# Mutating a nanobody against an Enterocloster HPr phosphocarrier

The starting design was a nanobody (VHH) that sat across several loops and the end of a helix on its target, an HPr-family phosphocarrier from Enterocloster. Binding was never measured, and all structures and outcomes described here were computed.

Target sequence: MQVVSARVTEPVGFHARPAAVAVTQAGRFKCSVELRYKDRTADMKSIIQIMKMGIPWDAQIEICCAGEDEKEAAEVIGRTMREKGLIE

Starting nanobody: QVQLVESGGGLVQAGGSLRLSCAASGYTSSITSMGWFRQAPGKEREGVAAMDLISGILLYADSVKGRFTISRDKGKNTVYLQMDSLKPEDTATYYCAAKVYGPNGWYKNQWGQGTQVTVSS

Folding the sequences together gives this model.
């Protein structure tokens, strides 16, 4: 299992557009991708689950990748979300 | 690279008003959003209001809608938080925050030192 620990840099949090970016990136990989915030978790491949988490600006989150392509998934998802200004 | 300085906090009676200011200095062209957070003793820090400096979109926490207004100086990176109809529940340390494009090519959150707001009943 590979884990990306990050802090949210998007003032609107993970609403429709930022959530769509996250879903698109997670969907590229075969492994499971789980988004964790406090005691809540969501399938990062499900836009509805991500939006229901209500993740705000400055939230501390974890992205957990588990499966055959977990290393590439963690690297690419983490890098892409930082480049798009969603996390730091 | 970017420094944020808050001012305008203080003690006020319930129902009163305060205006907070946050002046940004340094490499301010890297700032894309500015906003306000607050933290009361024993509670987690929470977002209060934010402004996207590029689009002008404003965001407010539900608990402050209709009472607080975020604004900015034209052409400057100074944002204000006008706080009206203050309640004892608004008592907190208020922090200015900015989303900045850092020298390493990544975005990050930048924080001020905070200013105390105390609302007495």

Residues were numbered sequentially along each chain, without an antibody scheme. The nanobody's Phe37, Ala50, Ala97 and Asn109 surrounded target Trp57, while its Ser33 and Leu59 rested against target Pro11. Binder Glu44, Arg45 and Lys99 formed salt bridges with target Lys38, Asp58 and Glu10, respectively. In CDR3, Trp106 lay along the target helix at Arg79, Arg82 and Glu83.

## 1. G35K

The first candidate, G35K, ranked worse than the starting design. Gly35 in CDR1 had only grazed target Trp57, and the mutant could not be placed reliably. A long, charged side chain may have found no room beside the indole ring.

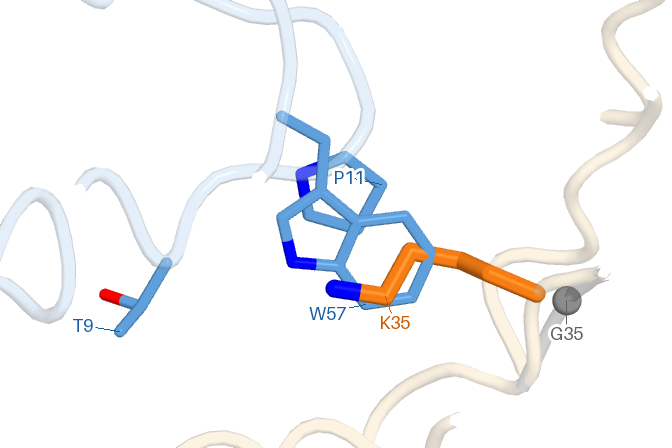
G35K laid onto the earlier pose near target Thr9, Pro11 and Trp57, with the old residue gray, the new one orange and target residues blue. Here and below, any dashes link polar atoms that lie close in one sampled model; the text follows the consensus of the predictions, so the two can differ.

## 2. L59H/N109L

The predicted effect of L59H/N109L was negative. Binder Leu59 had covered target Pro11 and Val12, while binder Asn109 had hydrogen-bonded to target Trp57, Asp58 and the Val8 backbone. Histidine added polarity at a nonpolar patch and leucine lacked a hydrogen-bonding side chain, so either could have contributed. The new contacts were uncertain.

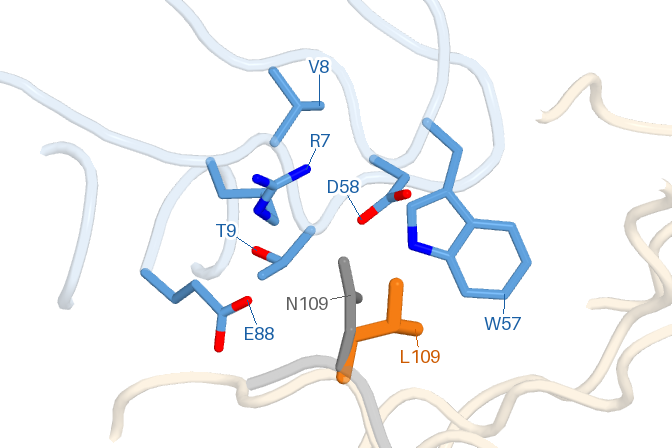
N109L overlaid on the earlier pose, with target Val8, Thr9, Trp57, Asp58 and Glu88.

## 3. A50F

A50F was predicted to be deleterious. The methyl group of Ala50 in CDR2 already reached target Trp57, so a phenyl ring probably overfilled the space. No dependable binding arrangement emerged.

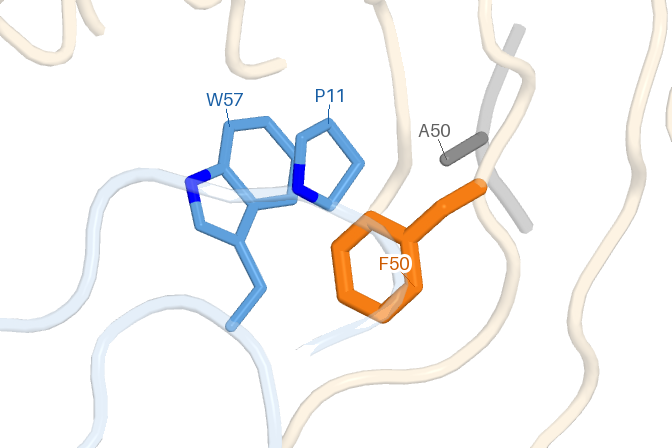
A50F beside target Pro11 and Trp57.

## 4. Y107W

With Y107W, the nanobody was less likely to bind, by the model. Tyr107 in CDR3 had lain against target Gly85, where the absence of a side chain lets a ring approach the backbone. The larger indole perhaps fitted less well, although its placement was unresolved.

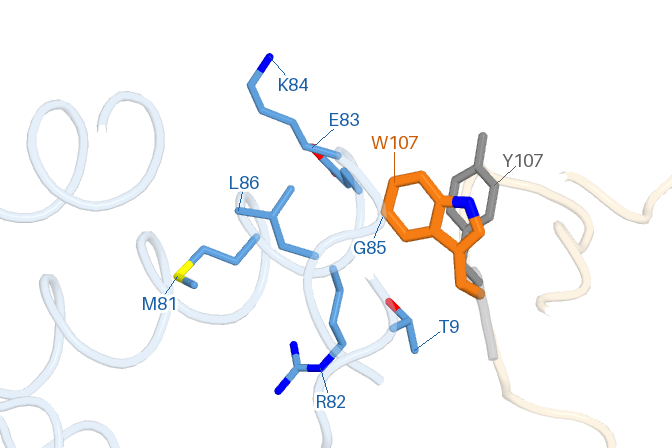
Y107W superimposed on the earlier pose, near target Thr9 and the stretch from Met81 to Leu86.

## 5. T32Y

T32Y ranked worse than the working design, which was still the starting sequence. Thr32 in CDR1 had made no consistent contact with the target, and the mutant's position was uncertain. The contacts therefore did not explain the result.

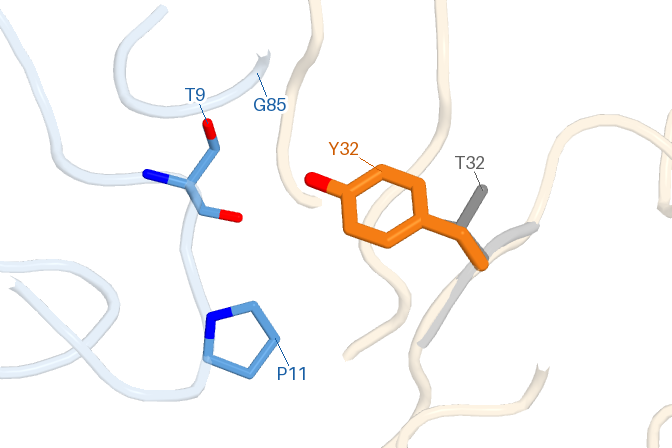
T32Y laid onto the earlier pose, with target Thr9, Pro11 and Gly85.

## 6. S33R

For S33R, the predicted effect was negative. Ser33 in CDR1 had sat against target Pro11. Arginine might in principle have paired with nearby target Glu10, but the model found no convincing complex, suggesting that its bulk outweighed any attraction.

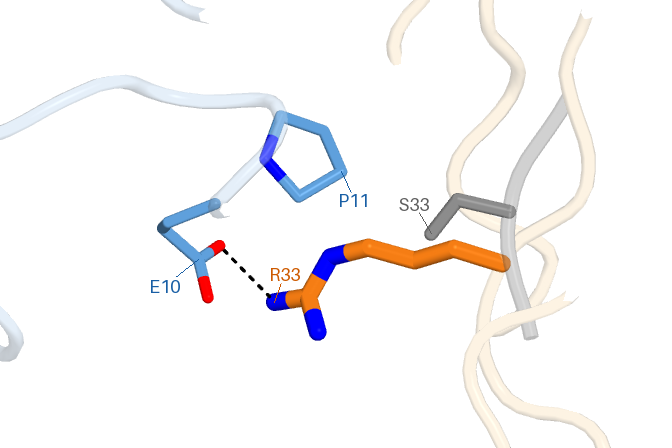
S33R next to target Glu10 and Pro11.

## 7. G35R/Y107V

The double mutation G35R/Y107V was predicted to be deleterious, and its interface was poorly defined. Like lysine before it, arginine at binder position 35 may have crowded target Trp57. Valine also removed the ring that had covered target Gly85, and the two effects could not be separated.

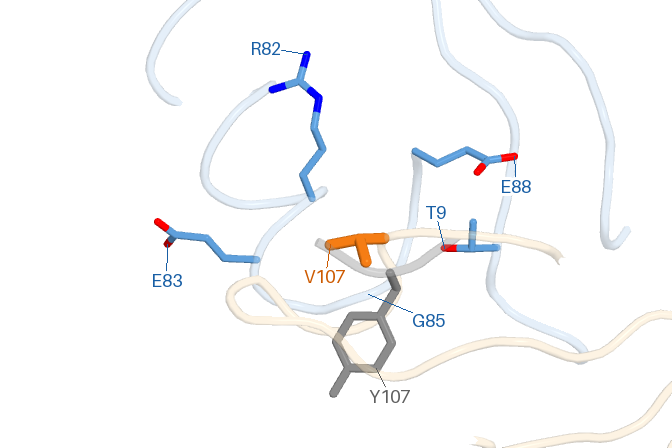
Y107V overlaid on the earlier pose, among target Thr9, Arg82, Glu83, Gly85 and Glu88.

## 8. S33R/L59P

Combining S33R/L59P gave a candidate that ranked worse. Both original binder residues had touched target Pro11, and no trustworthy pose remained. S33R had been unfavorable alone, so any further cost of proline, which can distort a strand, was unknown.

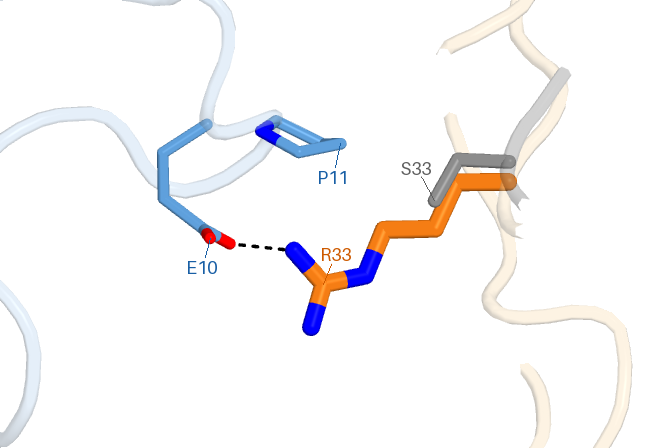
The S33R mutation with target Glu10 and Pro11.

## 9. S33A

S33A ranked far better and became the working design. Ala33 packed against target Pro11 as serine had, but without a hydroxyl group. A methyl plausibly suited the nonpolar proline ring better, avoiding the cost of partly burying a polar group.

Elsewhere, binder Trp106 lost contact with target Arg79, and binder Asp52 came close to the similarly charged target Glu10. Neither shift offered an obvious reason for the gain.

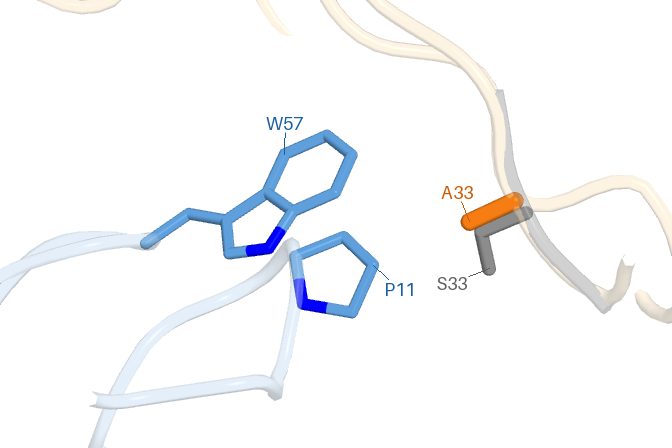
S33A alongside target Pro11 and Trp57.

## 10. K99N/W106Y

On the Ala33 background, K99N/W106Y was predicted to be strongly deleterious. Binder Lys99 had formed a salt bridge with target Glu10, hydrogen-bonded to the target's Gly85 backbone and leaned on its Thr9 and Pro11. Binder Trp106 had met target Arg82. The shorter, neutral asparagine could not supply the salt bridge, but this candidate, which had no settled pose, did not isolate either mutation.

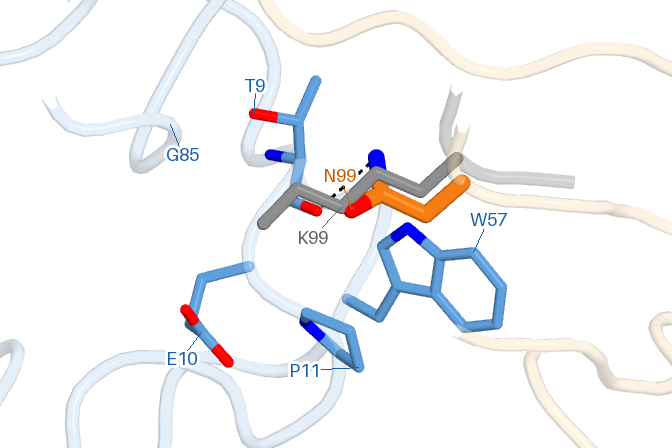
K99N with target Thr9, Glu10, Pro11, Trp57 and Gly85.

## 11. G35Y/N109R

By the model, G35Y/N109R was far less likely to bind. Both mutations put large side chains near target Trp57, which binder Gly35 had brushed and binder Asn109 had hydrogen-bonded to. Crowding by either was plausible, though the new contacts could not be established.

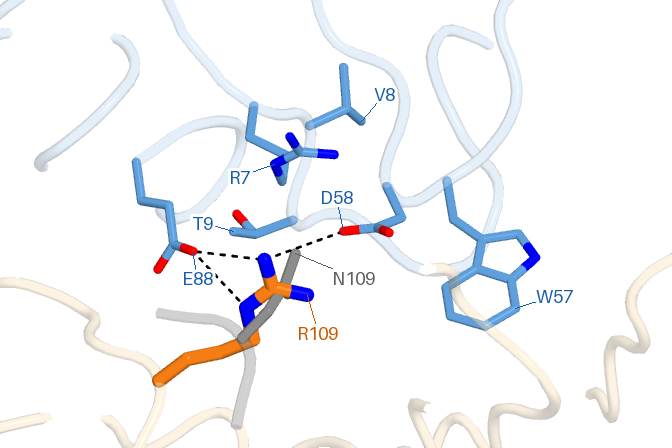
N109R among target Arg7, Val8, Thr9, Trp57, Asp58 and Glu88.

## 12. A98Y

A98Y had a strongly negative predicted effect. Ala98 in CDR3 had made only marginal contact with target Trp57, too little to explain the loss of a well-defined complex. Tyrosine may instead have disturbed the base of the binder's loop.

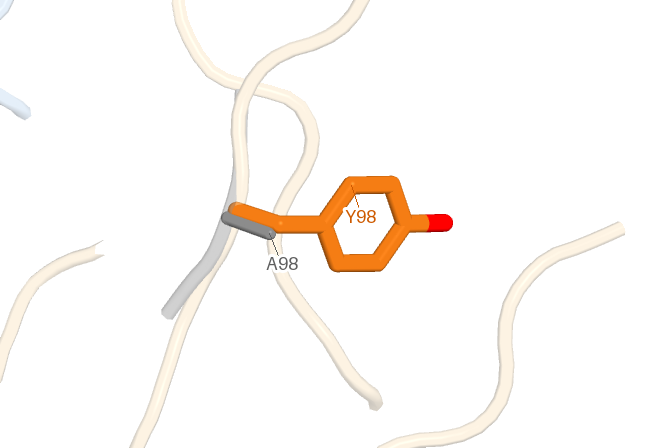
A98Y laid onto the earlier pose, with no target residue near enough to be drawn.

## 13. Y107K

Y107K ranked far worse than the working design. It exchanged the flat ring over target Gly85 for a flexible, charged chain, and the nanobody could no longer be positioned with confidence. Together with Y107W, this suggested that the site favored a ring of tyrosine's size.

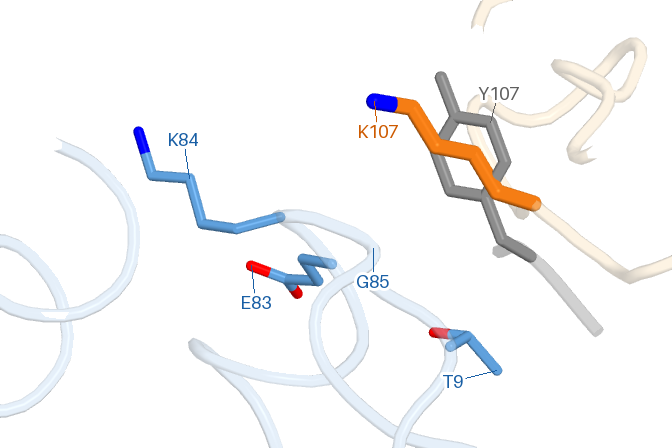
Y107K near target Thr9, Glu83, Lys84 and Gly85.

## 14. A33L

A33L was predicted to be highly deleterious. Binder Ala33 had fitted against target Pro11, whereas leucine yielded no reliable arrangement. Read alongside serine and arginine, this implied that the position needed to be small as well as nonpolar.

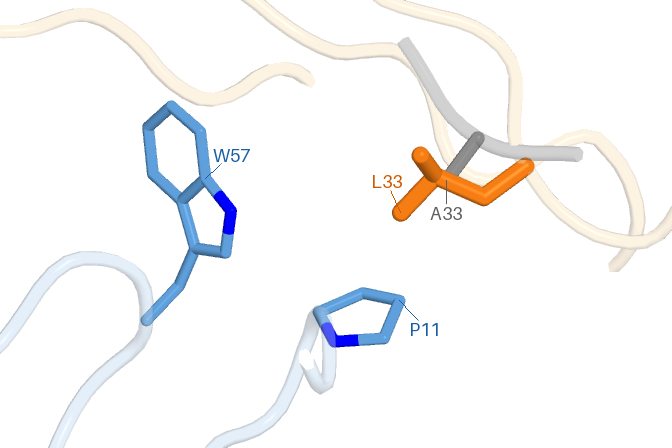
A33L beside target Pro11 and Trp57.

## 15. W106Y

W106Y alone was predicted to be beneficial, and it was carried forward with S33A. In the working design, Trp106 had rested only on target Arg82, while Tyr106 engaged both Arg82 and Glu83. The smaller ring, with its polar tip, may have suited this charged helical surface better. The result also pointed to K99N as the likely source of the loss in candidate 10.

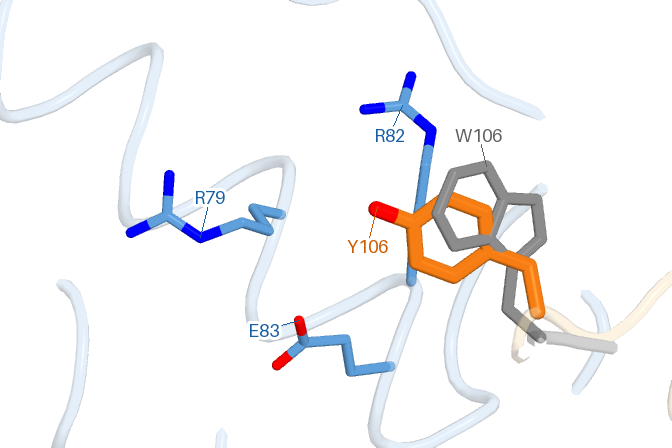
W106Y with target Arg79, Arg82 and Glu83.

## 16. Y106D/Y107L

The pair Y106D/Y107L made binding far less likely, by the model. It removed the binder rings that lay on target Arg82, Glu83 and Gly85, leaving the complex ill defined. Lost packing or repulsion between aspartate and target Glu83 could have contributed, but neither mutation was tested alone.

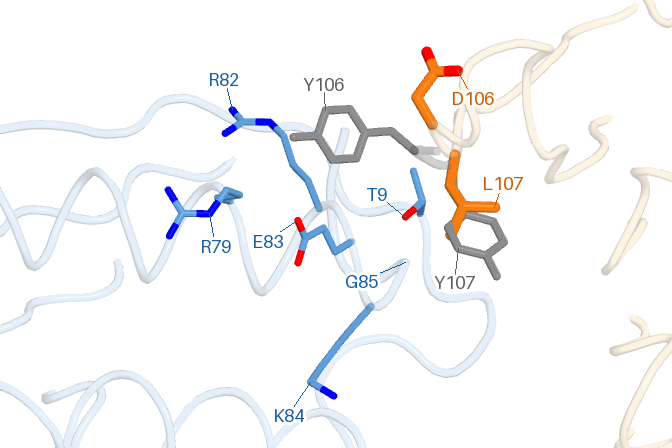
Y106D/Y107L superimposed on the earlier pose, near target Arg79, Arg82, Glu83, Lys84 and Gly85.

## 17. K108H/N109T

The predicted effect of K108H/N109T was positive, and both mutations were kept. Binder His108, like the lysine it replaced, only skimmed target Thr9 and Glu88. Binder Thr109 retained the packing and hydrogen bond with target Trp57, as well as the backbone hydrogen bond to target Glu88. It gave up asparagine's other hydrogen bonds, to target Val8, Asp58 and Glu88, and its packing against target Thr9.

The contacts thus did not explain the gain. Threonine's branched side chain might have steadied the backbone, but neither mutation could be credited individually.

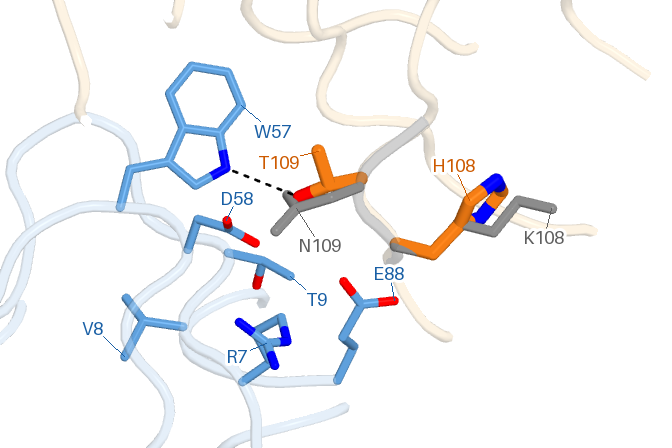
K108H/N109T among target Val8, Thr9, Trp57, Asp58 and Glu88.

## The resulting design and the target's preferences

The best design carried S33A/W106Y/K108H/N109T. It ranked far better than the starting nanobody, and its interface was predicted with confidence.

Final sequence: QVQLVESGGGLVQAGGSLRLSCAASGYTSSITAMGWFRQAPGKEREGVAAMDLISGILLYADSVKGRFTISRDKGKNTVYLQMDSLKPEDTATYYCAAKVYGPNGYYHTQWGQGTQVTVSS

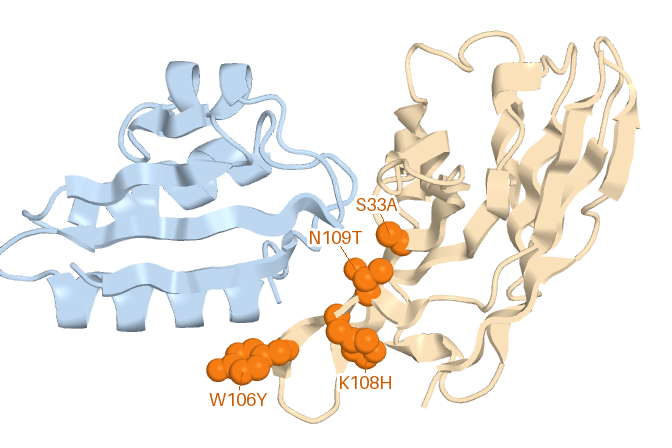
The whole final complex, with the target pale blue, the binder pale orange and side chains that differ from the start as orange spheres.

The predictions favored a binder that enclosed target Trp57 while leaving it room. Binder Phe37, Ala50, Ala97 and Thr109 lined this site, with Gly35 nearby and a compact hydrogen-bonding residue apparently preferred at position 109. Against target Pro11, they favored a small, nonpolar side chain at binder position 33, which gave the largest predicted gain, while hydrophobic binder Leu59 covered the adjacent target Val12.

Around this center, the preferred design kept complementary charges: binder Lys99 with target Glu10, and the untested binder Glu44 and Arg45 with target Lys38 and Asp58. Along target Arg82 to Gly85, tyrosine ranked best among the residues tried at binder positions 106 and 107. The predictions argued against bulky side chains at binder positions 33, 35, 50 and 98, against replacing Tyr107 and, less directly, against giving up the long, positive side chain of Lys99.